Target, Copper-exporting P-type ATPase A from Bacteroidales: MKTRKLFLFAISLLLFGLTANAQEKKNGKQKKDVVTFTVNMTCDNCKKRIEKNVSWEKGVKDLRVDLEKKAVTITYNPQKTTKEKLKTTIEKLEYTCEIAE

Starting nanobody, numbered sequentially along its chain: EVQLVESGGGLVQPGRSLTLSCAASGFTVRDYGMGWYRQAPGKQRELVAAIRLVATYYADSVKGRFTISRDNAKNSIYLQMNSLRPEDTALYYCARLELGSPTSPPDVWGQGTQVTVSS

All structures and binding outcomes here are computed predictions, and none comes from an experiment.

## Variant 1: L99E

Q: The binder's Leu99, in CDR3, rests against target Trp56 and Lys58. What does the swap L99E do?

A: Predicted affinity increases, and L99E enters the working design. Glu99 gives up Trp56 but keeps Lys58, and adds a hydrogen bond to the target's Gly59 backbone and a salt bridge with its Lys80. Binder Arg52 loses a hydrogen bond to the backbone of target Ser55. An acidic side chain probably suits this lysine-rich patch well enough to outweigh the losses.

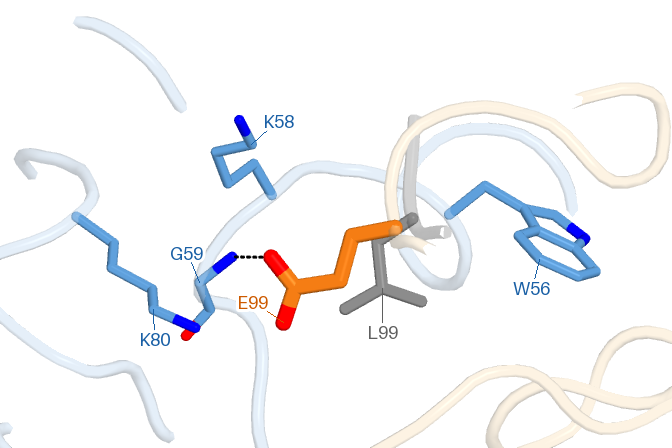
L99E, with the old side chain in gray, the new one in orange, and target Trp56, Lys58, Gly59 and Lys80 in blue. These views use one predicted model apiece and draw its polar contacts as dashes; the discussion ignores those that don't recur across predictions.

## Variant 2: E99L+P102V

Q: Binder Glu99 engages target Lys58, Gly59 and Lys80, while binder Pro102 lies against target Trp56. How does E99L+P102V fare?

A: The pair is predicted to weaken binding and is dropped. Val102 still meets Trp56, and binder Arg52 regains its bond to target Ser55, but Leu99 contacts only Lys58. Losing the glutamate's polar contacts is the likely cost, though the effect of P102V cannot be separated out.

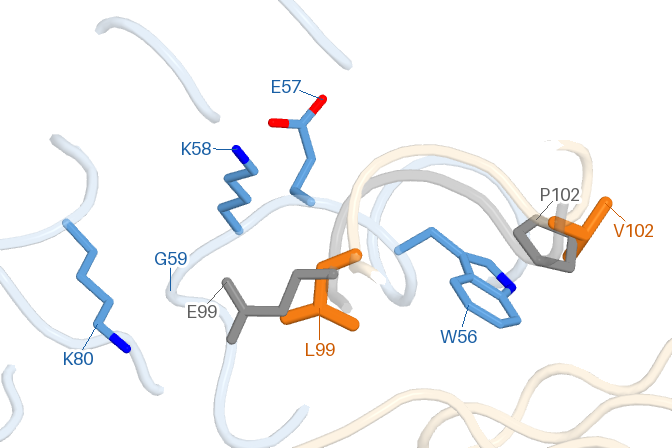
E99L+P102V beside target Trp56, Lys58, Gly59 and Lys80.

## Variant 3: E98R

Q: Glu98, in the binder's CDR3, only grazes target Trp56. What happens when E98R reverses its charge?

A: Predicted binding is essentially unchanged, and the working design keeps Glu98. Arg98 finds no lasting contact with the target, and binder Glu99 loses its hydrogen bond to target Gly59. The position seems too peripheral for its charge to matter much.

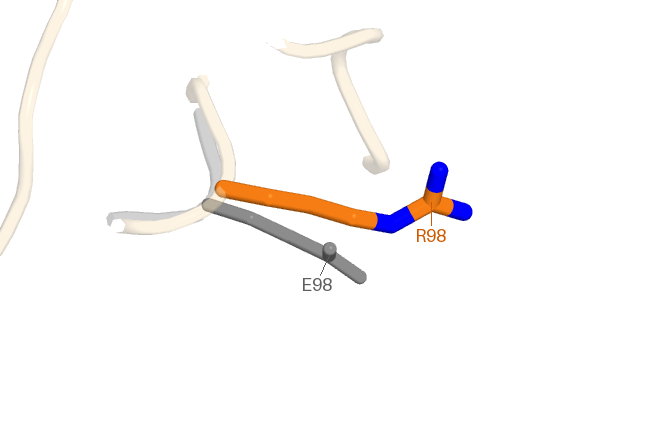
E98R, with no target residue near enough to be drawn.

## Variant 4: A55I

Q: The binder's Ala55, in CDR2, lightly brushes target Glu51, Lys52, Ser55 and Trp56. What comes of enlarging it with A55I?

A: The swap is predicted to be very damaging, so Ala55 stays. The binder can no longer be placed reliably on the target, which leaves no contacts to interpret. A branched side chain may be too bulky this close to the target's helix.

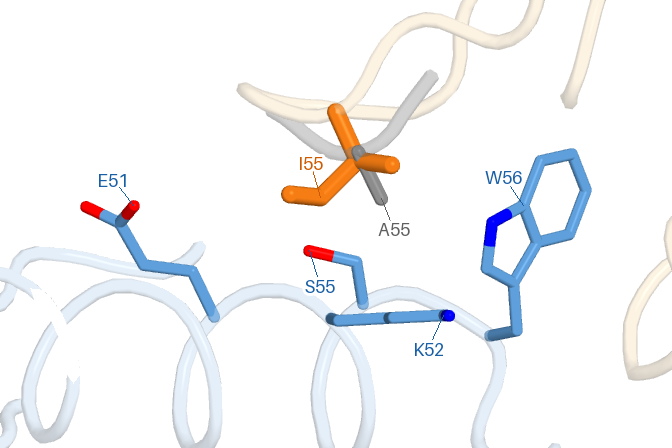
A55I with target Glu51, Lys52, Ser55 and Trp56.

## Variant 5: R52Q

Q: Arg52, in the binder's CDR2, lies along target Ser55 and Trp56 and hydrogen-bonds to the backbone of Val60. What is the effect of R52Q?

A: Predicted affinity decreases sharply, and the swap is discarded. No dependable binding arrangement emerges. Glutamine is shorter and uncharged, so it probably cannot both cover the tryptophan and reach the target backbone as arginine does.

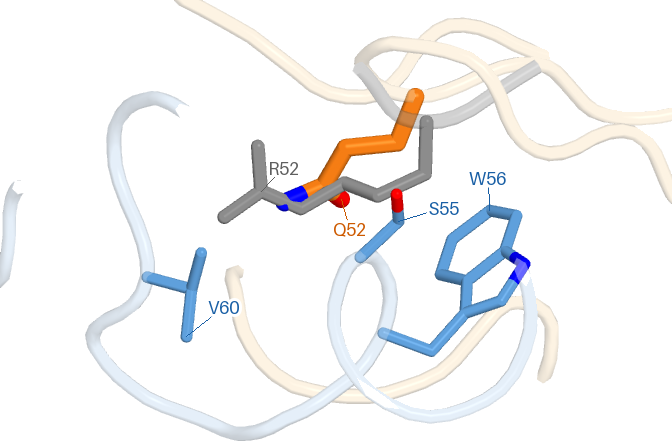
R52Q near target Ser55, Trp56 and Val60.

## Variant 6: I51M+R52F

Q: Binder Ile51 has only a glancing contact with target Trp56, and its neighbor Arg52 engages target Ser55, Trp56 and Val60. What follows from I51M+R52F?

A: Predicted binding is reduced, and neither swap is kept. Met51 remains marginal, while Phe52 sits against target Trp56, Val60 and Lys61 without the hydrogen bond. Binder Ala55 gains contact with Trp56, binder Glu99 trades packing against target Lys58 for a salt bridge with Lys61, and binder Gly100 loses its backbone bond to Trp56. The lost hydrogen bonds may outweigh the gains, but neither swap can be blamed alone.

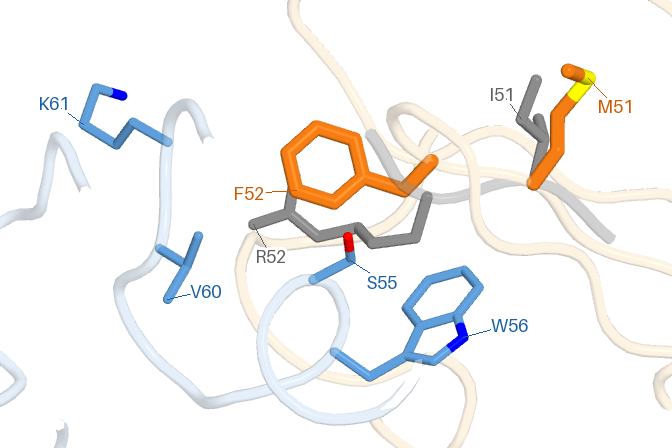
I51M+R52F with target Ser55, Trp56, Val60 and Lys61.

## Variant 7: I51P

Q: The binder's Ile51 hardly reaches target Trp56. How does the design respond to I51P?

A: This swap is predicted to be severely harmful, and Ile51 remains. The variant has no trustworthy placement on the target. So slight an original contact does not explain the result, but proline restricts the backbone and removes an amide hydrogen, which could distort the start of CDR2.

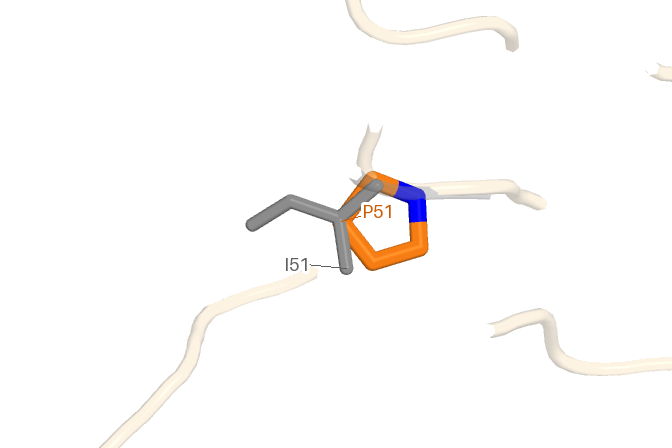
I51P laid onto the earlier design's pose, with no target residue close enough to show.

## Variant 8: L53N

Q: Leu53, in the binder's CDR2, nestles against target Ser55, Lys61 and Asp62. What does the polar swap L53N bring?

A: It is predicted to weaken binding and is set aside. Asn53 exchanges that packing for a hydrogen bond to the backbone of target Leu63. The binder shifts, and its Ala55 meets target Trp56. The new bond apparently does not replace the surface that leucine covers.

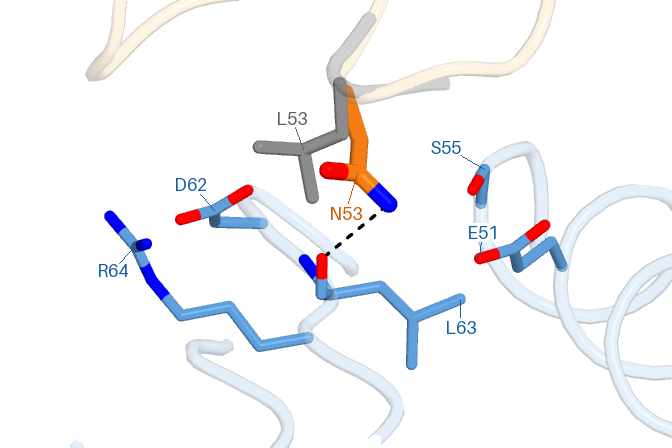
L53N, with the old binder laid onto the new pose, near target Ser55, Asp62 and Leu63.

## Variant 9: E99Q

Q: Binder Glu99 touches target Lys58, bonds to the Gly59 backbone and pairs with Lys80. What if E99Q removes its charge?

A: Predicted affinity decreases, so Glu99 is retained. Gln99 preserves the Gly59 hydrogen bond but loses both lysine contacts. Because the two side chains are nearly the same shape, the comparison suggests that the negative charge itself matters here.

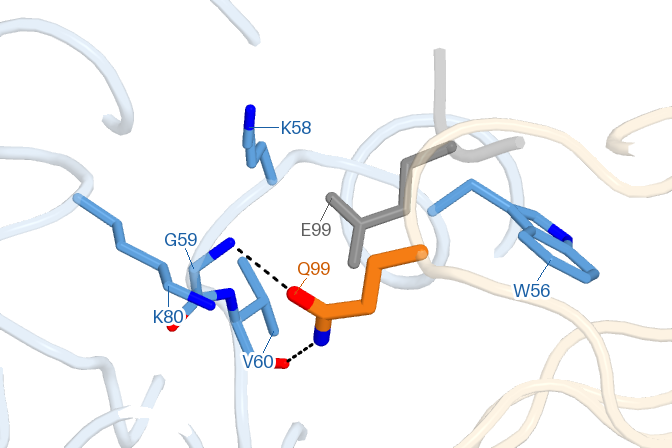
E99Q among target Trp56, Lys58, Gly59 and Lys80.

## Variant 10: L97I

Q: Leu97, in the binder's CDR3, leans on target Trp56. What does its isomer do in L97I?

A: Predicted binding is improved, and L97I joins L99E in the working design. Ile97 touches the same tryptophan, so the contacts alone do not explain the gain. Branching nearer the backbone may give a closer fit to the ring or steady the loop.

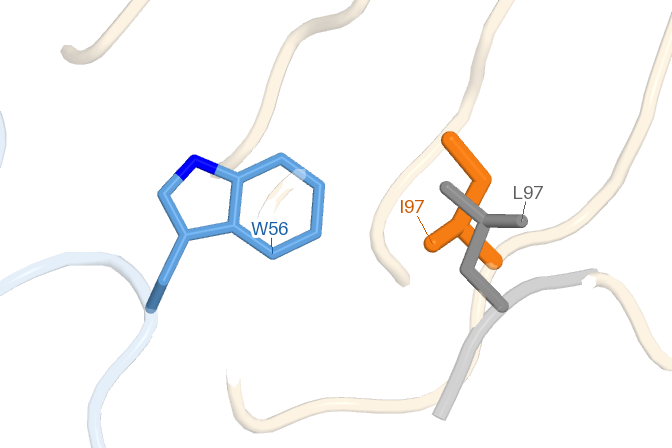
L97I next to target Trp56.

## Variant 11: L53Q

Q: Binder Leu53 covers target Ser55, Lys61 and Asp62. How does a longer amide than asparagine fare, in L53Q?

A: Predicted binding is greatly reduced, and Leu53 stays. Gln53 still touches Ser55 and bonds to the Lys61 backbone, but the packing against Lys61 and Asp62 is gone. Both amides tried here gain a hydrogen bond and still fall behind, which suggests a preference for nonpolar packing against the target's strand.

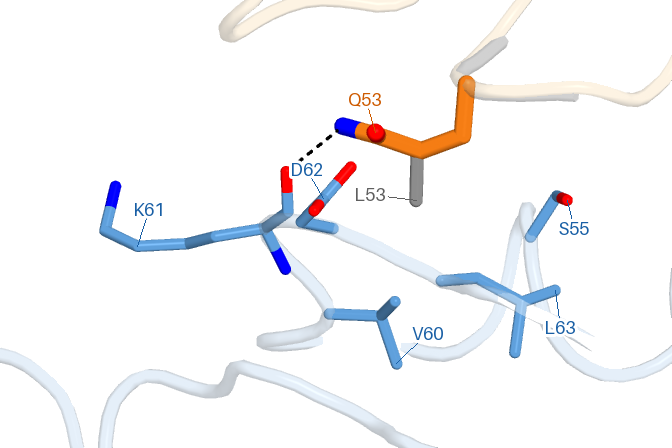
L53Q, with the old binder laid onto the new pose, beside target Ser55, Lys61 and Asp62.

## Variant 12: I97F

Q: The binder's Ile97 sits against target Trp56. What happens when I97F puts an aromatic ring there?

A: The swap is predicted to be highly damaging and is not adopted. Phe97 has no stable contact with the target. Binder Glu99 also loses its packing against target Lys58, and binder Gly100 its backbone bond to Trp56. The ring is probably too large for a space that accepts leucine or isoleucine, and so disturbs nearby CDR3 residues.

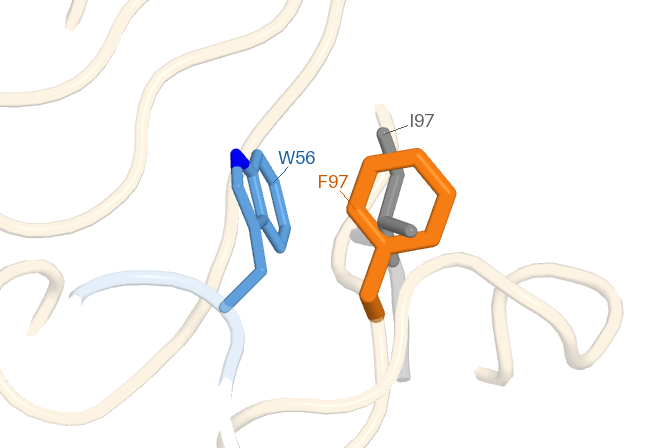
I97F alongside target Trp56.

## Variant 13: V54Q+E99G

Q: Val54, in the binder's CDR2, contacts target Glu51, and binder Glu99 engages target Lys58, Gly59 and Lys80. What is the result of V54Q+E99G?

A: Together the swaps are predicted to be harmful, and both are dropped. Gln54 bonds to the backbone of target Leu63, and binder Ala55 meets target Lys52. Gly99 merely skims target Trp56, and binder Gly100 loses its bond to that residue. Removing the glutamate is a plausible cause, given the other swaps at 99, but V54Q is not tested alone.

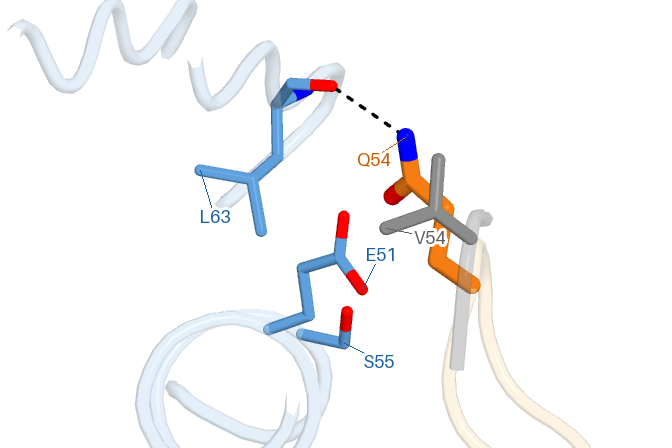
V54Q with target Glu51, Ser55 and Leu63.

## Variant 14: R30S

Q: Arg30, in the binder's CDR1, forms a salt bridge with target Asp62. What does R30S change?

A: The swap is predicted to be harmless but offers no clear gain, so the working design keeps Arg30. Ser30 makes no persistent target contact. The salt bridge seems to add little, perhaps because water competes for these charges at the edge of the interface.

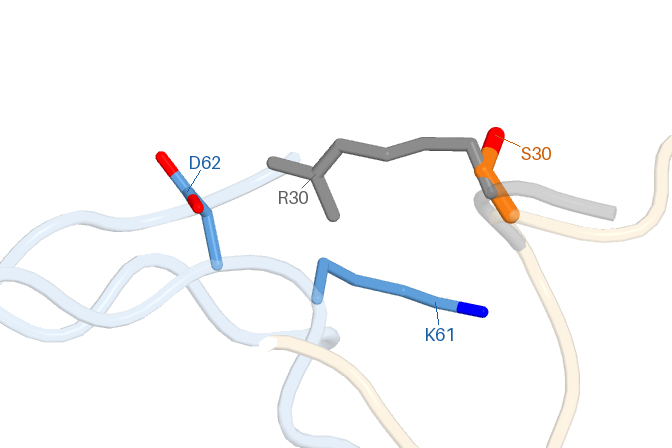
R30S near target Lys61 and Asp62.

## Variant 15: G100V

Q: Gly100, in the binder's CDR3, shares a backbone-to-backbone hydrogen bond with target Trp56. What comes of adding a side chain with G100V?

A: Predicted affinity decreases steeply, and Gly100 is kept. Val100 loses the bond and scarcely reaches Trp56. Binder Ile97 also parts from Trp56, and binder Arg52 from target Ser55. Glycine probably permits a close approach or backbone shape that a branched residue resists.

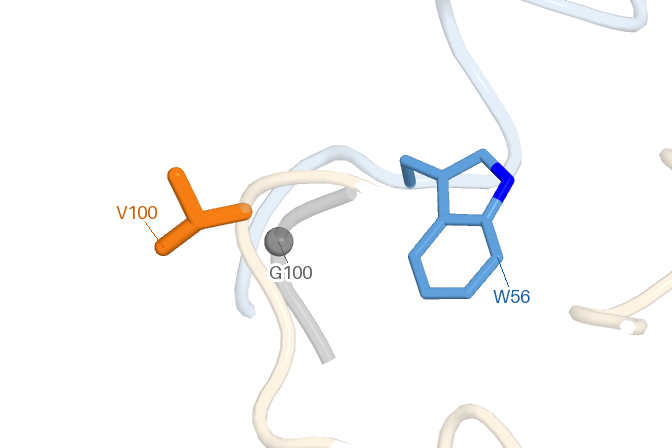
G100V beside target Trp56.

## Variant 16: G100Y

Q: Starting again from binder Gly100 and its backbone bond to target Trp56, how does G100Y turn out?

A: It is predicted to weaken binding, though less than valine, and is left out. Tyr100 lies against target Lys58, but the backbone bond is again missing. The new contact may partly compensate, and tyrosine may constrain the backbone less than valine does.

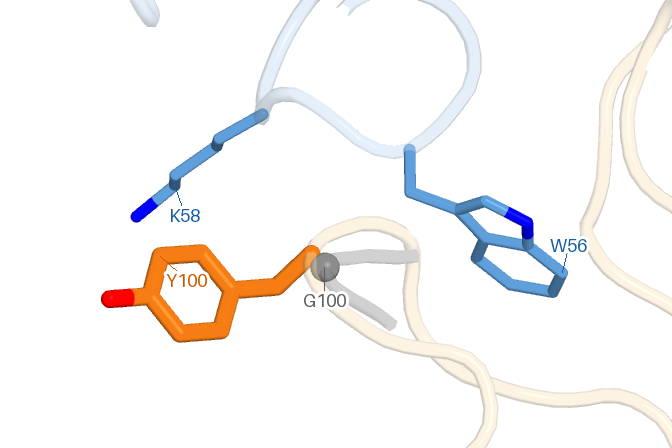
G100Y with target Trp56 and Lys58.

## Variant 17: R52W+S101L

Q: Binder Arg52 contacts target Ser55, Trp56 and the Val60 backbone, while binder Ser101 just brushes Trp56. What does R52W+S101L do?

A: The combination is predicted to be very harmful, and neither swap is carried forward. No convincing bound arrangement is found. Losing arginine is a likely contributor, since every variant that replaces it falls behind, although S101L may share the responsibility.

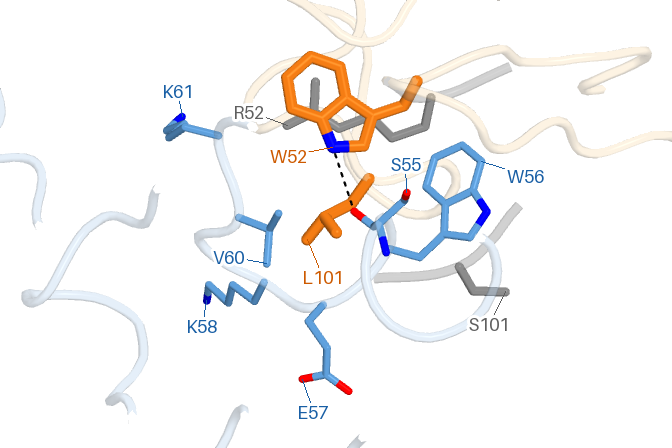
R52W+S101L near target Ser55, Trp56, Lys58 and Val60.

## Variant 18: V54L+E98R

Q: Binder Val54 rests on target Glu51, and binder Glu98 is in faint contact with target Trp56. How does V54L+E98R fare?

A: The pair is predicted to strengthen binding, and both swaps enter the working design. Leu54 keeps Glu51, reaches target Leu63 and makes a backbone hydrogen bond to target Ser55. Binder Ala55 gains contact with target Lys52, while binder Arg52 loses its packing against Ser55. Arg98 remains peripheral, and E98R alone makes little difference in variant 3, so leucine's longer reach is the likelier source of the gain.

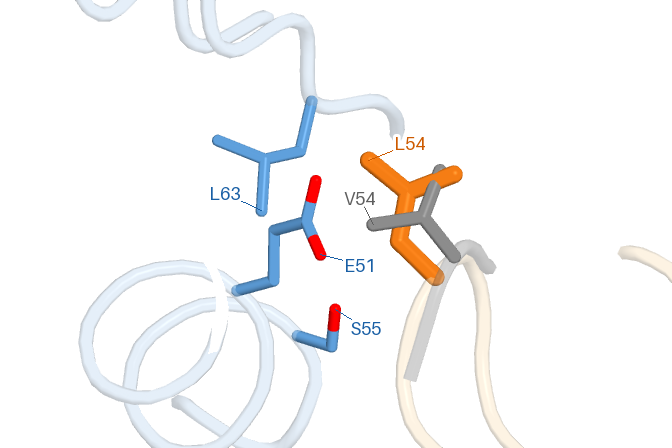
V54L among target Glu51, Ser55 and Leu63.

## The final design

The best design carries V54L+L97I+E98R+L99E. Its predicted binding is greatly improved over the start, and confidence in its modelled interface is moderate.

Final sequence: EVQLVESGGGLVQPGRSLTLSCAASGFTVRDYGMGWYRQAPGKQRELVAAIRLLATYYADSVKGRFTISRDNAKNSIYLQMNSLRPEDTALYYCARIREGSPTSPPDVWGQGTQVTVSS

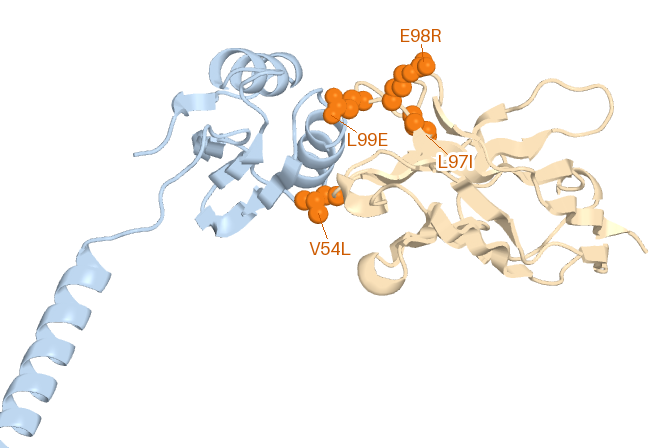
The whole final complex, with the target in pale blue, the binder in pale orange and the side chains that differ from the start as orange spheres.

## What this target wants from a binder

The predictions favor a binder that surrounds target Trp56 and hydrogen-bonds to the backbone of the same loop. Binder Ala50, Arg52, Ile97 and Pro102 supply the packing, while Arg52, Glu99 and Gly100 supply the bonds. Among the residues tried, arginine is preferred at 52, isoleucine at 97 and glycine at 100. Position 99 favors a negative charge that can reach target Lys80.

Along the target's helix and strand, the predictions favor leucines at binder positions 53 and 54, with a small alanine at 55. The charges at binder positions 30 and 98 appear to matter little.

The changes to avoid in the binder are proline at 51, loss of arginine at 52, amides at 53, bulk at 55, an aromatic ring at 97, an uncharged residue at 99 and a side chain at 100. In these models, a new hydrogen bond does not by itself make up for lost packing.